The target is a TetR/AcrR family transcriptional regulator from Nocardia. The site is a mostly helical surface where aromatic side chains lie among charged ones, and the binder is a 114-residue nanobody.

Target sequence: MAAIATRENYFEAAFALLSSRGYGALKLAPVCEHLGVTTGSFYHYFKNWRDFTAQFLDHWLARSTTQLVEFVQRLDSPIDQLDALLHFAVSLPHRAEAAIRVWSTVDAEVAAIQRAVDEQRRQVVLAAARQVFADDEEALRHAQWGTYLLVGYQQLDAGEGDTAPLEWALARLLDEFARRRERQRTTGRTAAPAAATEAKRRE

Starting nanobody: QVQLQESGGGLVQAGGSLRLSCAASGSIKNNDIAGWYRQAPGKQREFVAISLGDWTHYAGSVKGRFTISRDNAKNTVYLQMNSLEPEDTAVYYCNVDTLHAEYWGQGTQVTVSA

Here is the predicted structure of the unmutated complex.
């Protein structure tokens, strides 16, 4: 019982409570109860509750975005990158993330962090999408489509952890990228030189 | 707080096989990213294999020869290495990347002789 909890154990407890009981249960006493530690142990790491939630959310942002970038950077093909991103998205703690989004509706600092997570995730997808779509606006729309699917799933169906609907939806988007990648590779191998193409368009 | 310990390395002849194990002191969850990396003398550490749930991905140089797997009940990650070549000689590192922290093992030496 008097085990020494680490700073990271407190963050793990926050995710667990968000997942199991929602934002309303994310409070000092339930966190300490989850860890089996005294409330005094909390103040060893954190000045107050606000300090804890700020550190927790910064941790979530850093881990979530750093994880995505490093995961994707190992892969050369944009289709492999998008496939990896699909599996990462399916693996997210959907109930906890849904709870954080509810929390963001009543707390401006949480809202700022939520926007940062959403934006950085979208940017990773967009970087891969730009390798598939020549038209930048189409790349933007398809990256945003992935965001809508994830957030919509999380708000509607994150319950019992059945991710099959999300996986199916994201697979349809991945198929679209794969078809466009193949079309672009085929066109690139047989396309006229850029100068000739430019001259024809100006006619 | 999670410690990773690799085992199973050693000296093997070209064409041979080895199975590396990585025992974690704590829980490995299905949504944790598990991986193997390697570093040959004088080279940068390079990606070998990665696992997330049932999804796996491999570096091109090892695809078809190496297989990552894991047994979450035993908190252990494996790398089955078949058809080993001298260029596979390196220190192999286990990595587990959770939502909360990234963990690395100390490494195990694999030496493949001609």
């Amino acid at each position: 019982m008097a085990a020494i909890a680490t700073r990271e154990n407190y963050f793990e407890a926050a995710f667990a409570l968000l997942s199991s009981r929602g934002y309303g249960a994310l409070k000092l006493a339930p966190v300490c109860e989850h860890l089996g530690v005294t409330t005094g142990s909390f103040y060893h790491y954190f000045k107050n509750w606000r300090d804890f939630t700020a550190q927790f959310l910064d941790h979530w942002l850093a881990r979530s975005t750093t994880q995505l970038v490093e995961f994707v950077q190992r892969l050369d093909s944009p289709i492999d990158q998008l496939d990896a991103l699909l599996h990462f998205a399916v693996s997210l703690p959907h109930r906890a993330e849904a709870a954080i989004r509810v929390w963001s509706t009543v707390d401006a600092e949480v809202a700022a962090i939520q926007r940062a997570v959403d934006e950085q995730r979208r940017q990773v997808v967009l970087a891969a999408a730009r390798q598939v779509f020549a038209d930048d606006e189409e790349a933007l729309r398809h990256a945003q489509w992935g965001t809508y699917l994830l957030v919509g799933y999380q708000q509607l169906d994150a319950g019992e952890g059945d991710t099959a609907p999300l996986e199916w939806a994201l697979a349809r988007l991945l198929d679209e990228f794969a078809r466009r990648r193949e079309r672009q590779r085929t066109t690139g191998r047989t396309a006229a030189p850029a100068a000739a193409t430019e001259a024809k368009r100006r006619e | 707080q999670v410690q990773l310990q690799e085992s199973g390395g050693g000296l093997v002849q070209a064409g041979g096989s080895l199975r590396l194990s990585c025992a974690a002191s704590g829980s490995i969850k299905n949504n944790d990213i598990a991986g193997w990396y390697r570093q040959a003398p004088g080279k940068q550490r390079e990606f070998v294999a990665i696992s997330l749930g049932d999804w796996t991905h491999y570096a091109g140089s090892v695809k078809g020869r190496f297989t990552i797997s894991r047994d979450n009940a035993k908190n252990t990650v494996y790398l089955q290495m078949n058809s080993l070549e001298p260029e596979d000689t390196a220190v192999y590192y286990c990595n587990v990347d959770t939502l909360h922290a990234e963990y690395w093992g100390q490494g195990t030496q694999v030496t493949v002789s001609a």

Residues are numbered sequentially along each chain, not by an antibody scheme. All structures and binding changes here come from computational assessment of predicted interfaces, not from measurement.

At the start, the binder's I33 in CDR1 and I50, L52 and W55 in CDR2 gather around target F71. CDR3 runs past target Q67, R63 and H59, making backbone hydrogen bonds, and reaches target E12 and F15. Each round mutates the parent sequence, meaning the best design so far.

Applied to this binder in round 1, H100->F in CDR3 is predicted to be beneficial for binding. The histidine rests against target E12 and F15, with a backbone hydrogen bond to target H59. Phenylalanine keeps all of this and also reaches target F11, suggesting that a nonpolar ring suits this aromatic patch. The mutation enters the parent sequence.

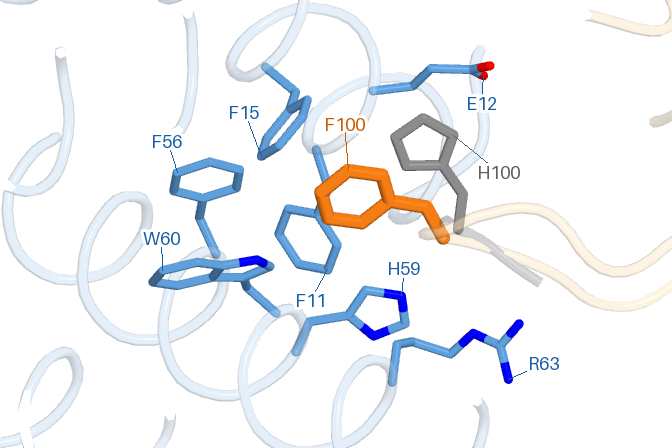
H100->F beside target F11, E12, F15 and H59, with the old side chain gray, the new one orange and target residues blue. Dashes in these pictures mark polar contacts in a single prediction; some don't hold up in repeat predictions, and the text doesn't count them.

In round 2, it is through F100->K that the binder is modified, and its predicted affinity falls sharply. The variant cannot be placed on the target with confidence, so its contacts are unknown. A flexible, charged lysine is probably a poor substitute for a ring lying against target F11 and F15.

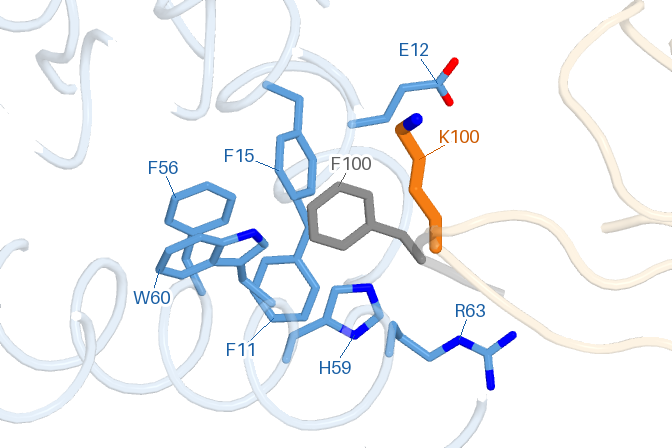
F100->K with target F11, E12, F15 and H59.

Round 3 alters CDR2 by W55->G and H57->V. The binder's modelled grip is thereby greatly loosened. Valine preserves the histidine's contact with target L75, but glycine only grazes target H87, where tryptophan covers target F71, A84 and H87 and hydrogen bonds to D83. Losing the large ring is the likelier cause, though the mutations are not tested separately.

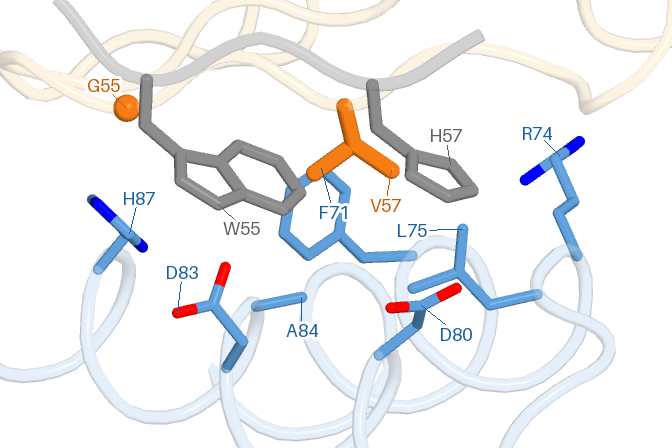
W55->G and H57->V with target F71, L75, D83, A84 and H87.

Applied together in round 4, I50->E and W55->F are predicted to benefit binding. Glutamate lies against target F71 as isoleucine does, and adds a salt bridge to target R74. Phenylalanine gives up the hydrogen bond to target D83 but still covers F71, A84 and H87. Elsewhere, binder H57 gains a hydrogen bond to the backbone of target R74, and binder N31 meets target P93. The salt bridge is a plausible contributor, but the gain belongs to the pair, and both are carried forward.

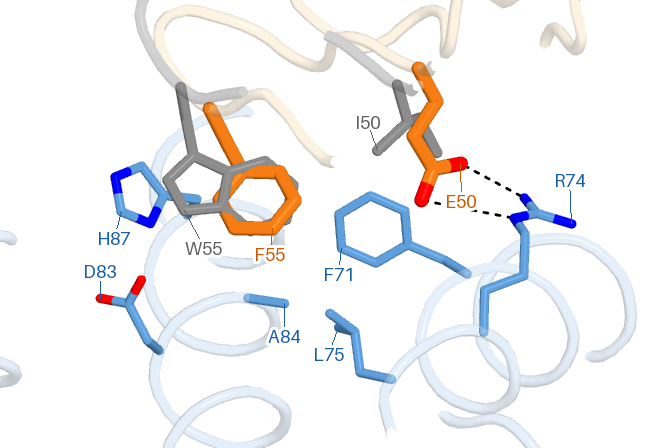
I50->E and W55->F with target F71, R74, D83, A84 and H87.

It is through I33->T in CDR1 and T98->D in CDR3 that round 5 modifies the binder, and its computed affinity drops steeply. The smaller threonine at 33 retains target F71 but loses Q67. Aspartate at 98 keeps the backbone hydrogen bond to target R63 while bringing a negative charge near target E12. Reduced packing, charge repulsion or both could be responsible.

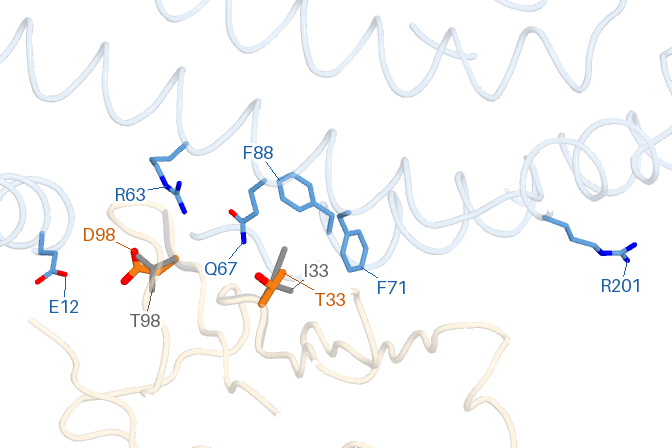
I33->T and T98->D with target E12, R63, Q67 and F71.

The binder is altered in round 6 by N31->S in CDR1 and F55->D in CDR2, and its predicted hold becomes much weaker. In the parent sequence, N31 touches target P93 and F55 covers target F71, A84 and H87. No reliable arrangement emerges for the variant. A carboxylate would plausibly fit badly on that largely nonpolar patch near target D83, although the serine may share the blame.

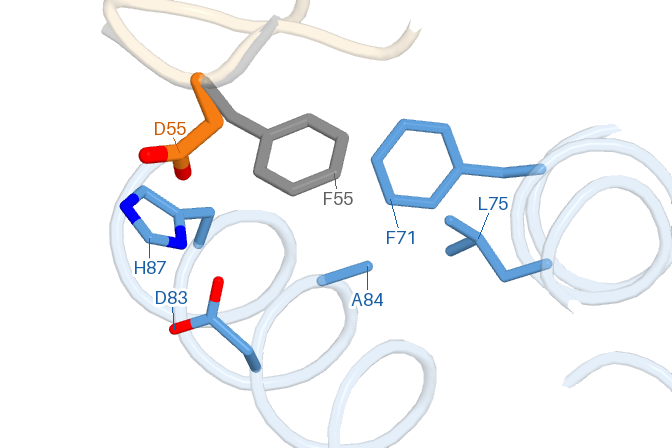
F55->D, with the variant laid onto the earlier design's pose, near target F71, D83, A84 and H87.

Introduced in round 7, E50->D and F100->L are predicted to be strongly detrimental. Aspartate keeps both the contact with target F71 and the salt bridge to R74, though the binder's framework F47 loses its contact with that arginine. Leucine holds on to target F15 and H59 but no longer reaches F11 or E12. Thinner coverage at position 100 is a reasonable explanation, but an effect of the shorter acid cannot be excluded.

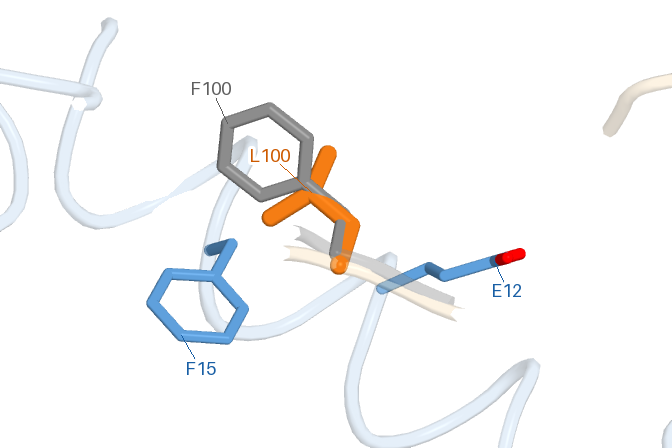
F100->L, with the old binder laid onto the new pose, beside target E12 and F15.

Round 8 modifies the binder through I33->Y, and its expected affinity falls a long way. Isoleucine touches target Q67 and F71, whereas tyrosine touches only F71. The binder shifts, and its N31, L52 and H57 lose their respective contacts with target P93, S91 and the R74 backbone. The ring appears too bulky to fit without disturbing its neighbours.

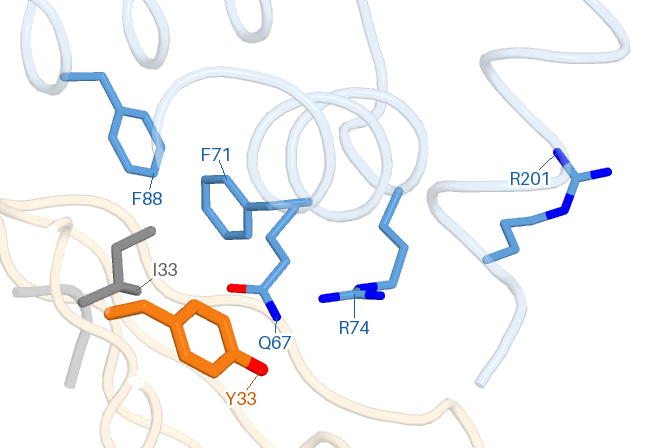
I33->Y with target Q67, F71, R74 and F88.

In round 9, CDR3 is altered by T98->V, and the modelled grip is greatly loosened. The threonine's contact is a backbone hydrogen bond to target R63, which valine could in principle also make, yet the variant has no dependable placement. The contacts do not explain this. Since the side chains are similar in size, the hydroxyl may help to shape or solvate the loop.

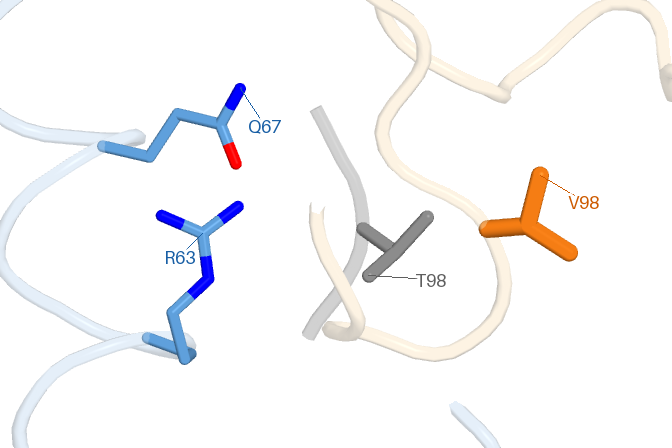
T98->V with target R63 and Q67.

Applied to CDR3 in round 10, D97->R is predicted to harm binding severely. Although aspartate sits near the like-charged target E70, it forms a salt bridge with target R63 and a backbone hydrogen bond with Q67. Arginine loses both and brings its positive charge close to target R74, while the binder shifts. Pairing with target R63 seems to matter more than escaping E70.

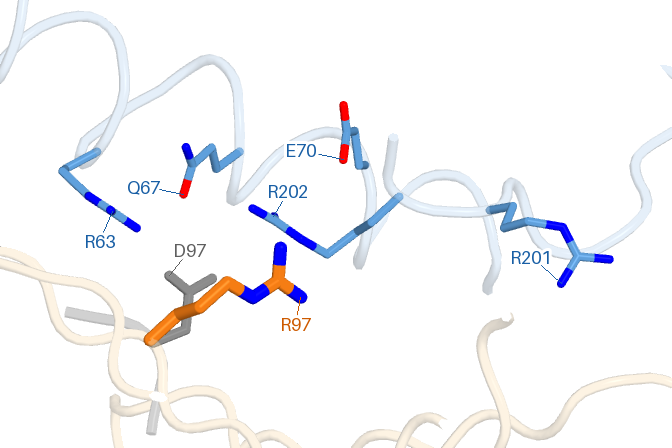
D97->R with target R63, Q67 and E70.

It is through I33->L and L52->I that the binder changes in round 11, and its computed affinity falls sharply. Isoleucine at 52 meets the same target residues as leucine, namely F71, F88 and S91. Leucine at 33 keeps target F71 but loses Q67, and binder L99 parts from target W60. Both swaps preserve size and hydrophobicity, so branching probably matters at one or both positions.

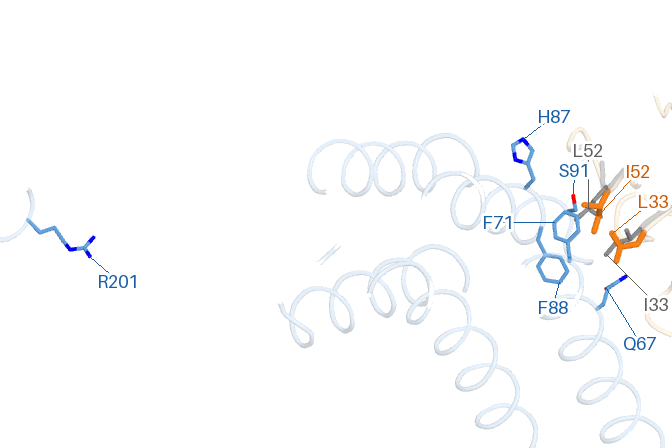
I33->L and L52->I with target Q67, F71, F88 and S91.

Round 12 alters CDR3 by L99->Y. The predicted grip is thereby loosened. Leucine nestles against target F15, W60 and S64. Tyrosine keeps F15 and W60, extends to target L92 and P93, and hydrogen bonds to target W60, S64, E97 and R121. These richer contacts do not account for the decline, though burying polar groups may cost more than the new bonds return.

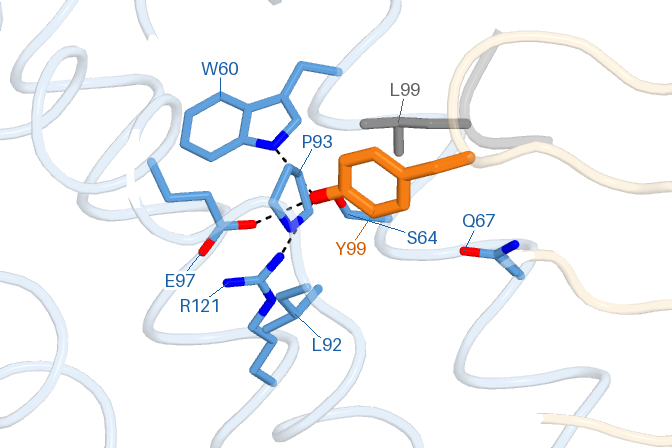
L99->Y with target W60, S64, L92, P93, E97 and R121.

Made in CDR1 in round 13, N30->W is predicted to be highly detrimental to binding. Asparagine only brushes target S91, and tryptophan finds no lasting partner. Next door, binder N31 exchanges its contact with target P93 for a hydrogen bond to the S91 backbone. Such modest changes leave the size of the loss unexplained.

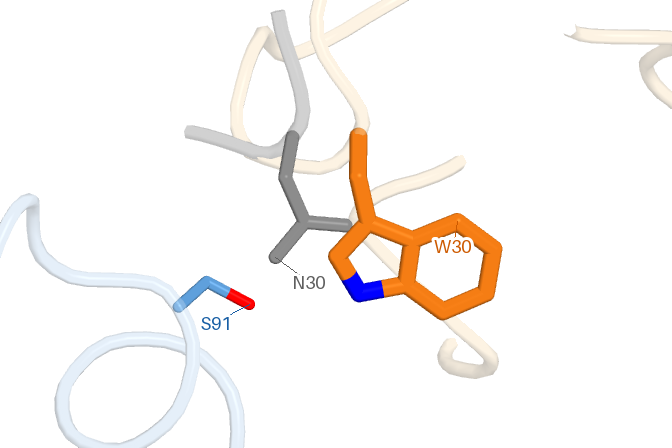
N30->W near target S91.

In round 14, the binder is modified through Y58->E in CDR2, and its predicted affinity rises. Neither tyrosine nor glutamate touches the target consistently, so direct contacts offer no explanation. An effect on loop conformation or overall charge is possible. E58 joins E50, F55 and F100 in the parent sequence.

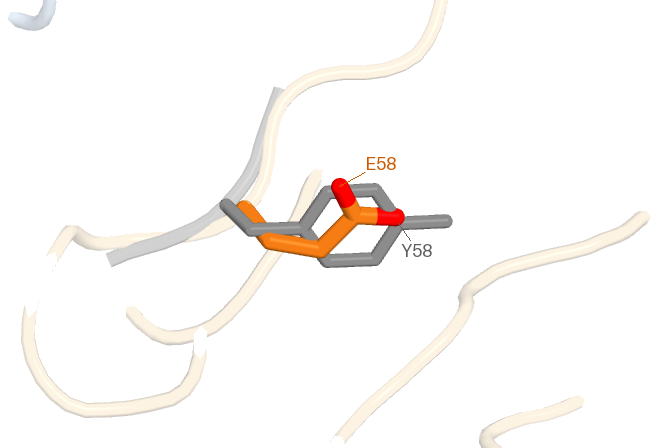
Y58->E, with no target residue close enough to be drawn.

The binder is altered by E50->N in round 15, and its computed hold slackens greatly. Glutamate lies along target F71 and R74 and pairs with the arginine's charge. The shorter, neutral asparagine keeps only F71, and binder D97 also loses its backbone hydrogen bond to target Q67. This single mutation supports the inference that engaging target R74 is important.

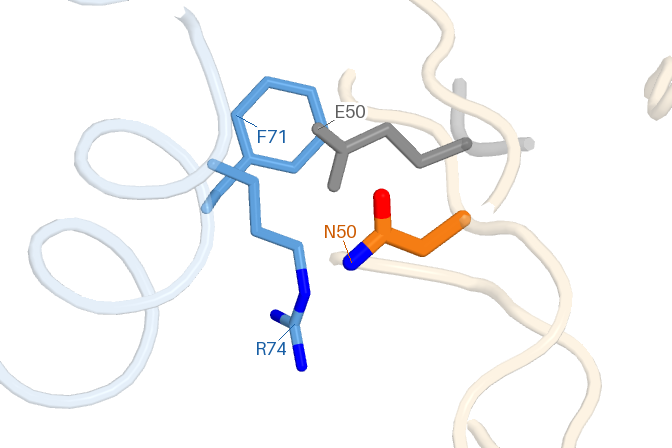
E50->N with target F71 and R74.

Applied in round 16, F100->Q is expected to be very damaging to binding. Glutamine retains target F11, E12 and the backbone hydrogen bond to H59, and picks up target E8, but it leaves F15. A polar amide can reach into this patch, yet apparently cannot replace a nonpolar ring that spans both target phenylalanines.

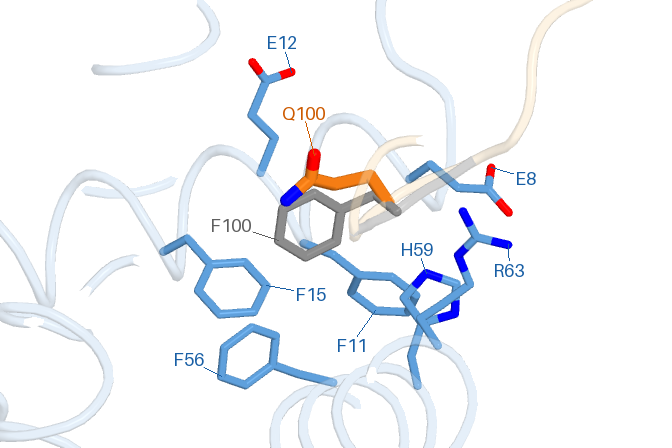
F100->Q with target E8, F11, E12, F15 and H59.

It is through E50->F that round 17 modifies the binder, and its modelled affinity drops steeply. Phenylalanine still lies against target F71 and R74, but it cannot form the salt bridge, and binder L99 loses touch with target S64. Together with the asparagine result, this suggests that position 50 needs the negative charge as well as the packing.

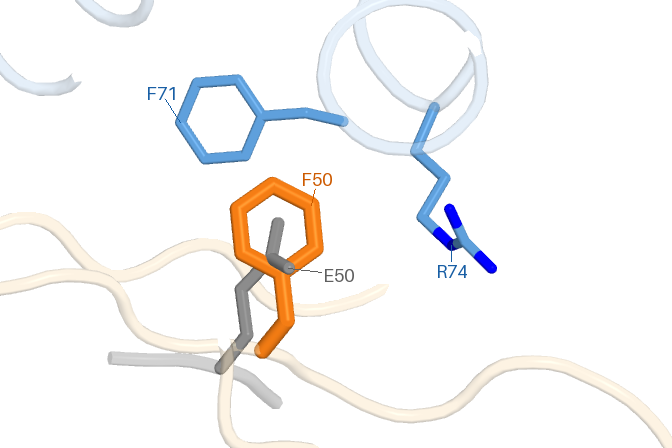
E50->F with target F71 and R74.

Round 18 alters the binder by N31->E and F55->H, and its predicted grip is much loosened. Each new residue keeps its predecessor's partners, target P93 for position 31 and target F71, A84 and H87 for position 55. However, binder I33 comes away from target F71, and binder E50 sits less closely against target R74. The more polar ring or the added charge may be responsible, and this round cannot separate them.

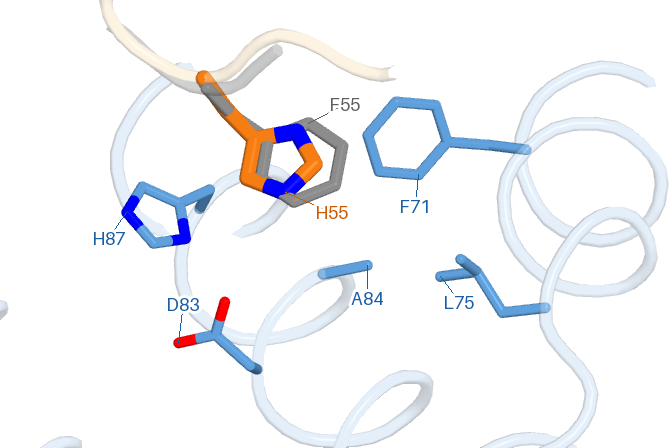
F55->H with target F71, D83, A84 and H87.

The best design overall is the parent sequence established in round 14, carrying I50->E, W55->F, Y58->E and H100->F. It is predicted to bind far better than the starting nanobody, and its interface is modelled with confidence.

Final sequence: QVQLQESGGGLVQAGGSLRLSCAASGSIKNNDIAGWYRQAPGKQREFVAESLGDFTHEAGSVKGRFTISRDNAKNTVYLQMNSLEPEDTAVYYCNVDTLFAEYWGQGTQVTVSA

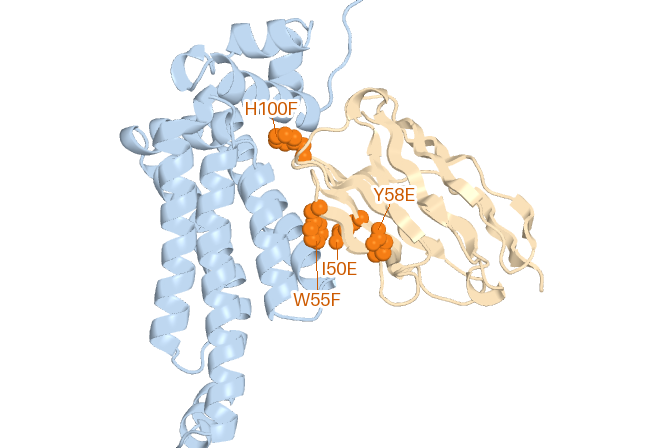
The whole final complex, with the target pale blue, the binder pale orange and side chains that differ from the start as orange spheres.

The predictions favor a binder that covers the aromatic patches around target F15 and F71 and pairs acids with the nearby arginines. In CDR3, that means phenylalanine at 100 against target F11 and F15, leucine at 99 against target F15 and W60, threonine at 98, and aspartate at 97 facing target R63, with backbone hydrogen bonds securing the loop. Around target F71, they favor isoleucine at binder position 33 and glutamate at 50, which bridges to target R74. Leucine at 52 and phenylalanine at 55 complete that patch, though the evidence for both comes only from paired mutations. Glutamate at 58 is favored without an evident contact.

The predictions disfavor lysine or glutamine at 100, a neutral replacement for the glutamate at 50, a positive charge at 97, and bulky aromatics at 30, 33 or 99. Variants that remove the ring at 55 or make it more polar also fare poorly. Even conservative swaps such as T98->V can be costly in these models, and extra hydrogen bonds alone do not ensure better predicted binding.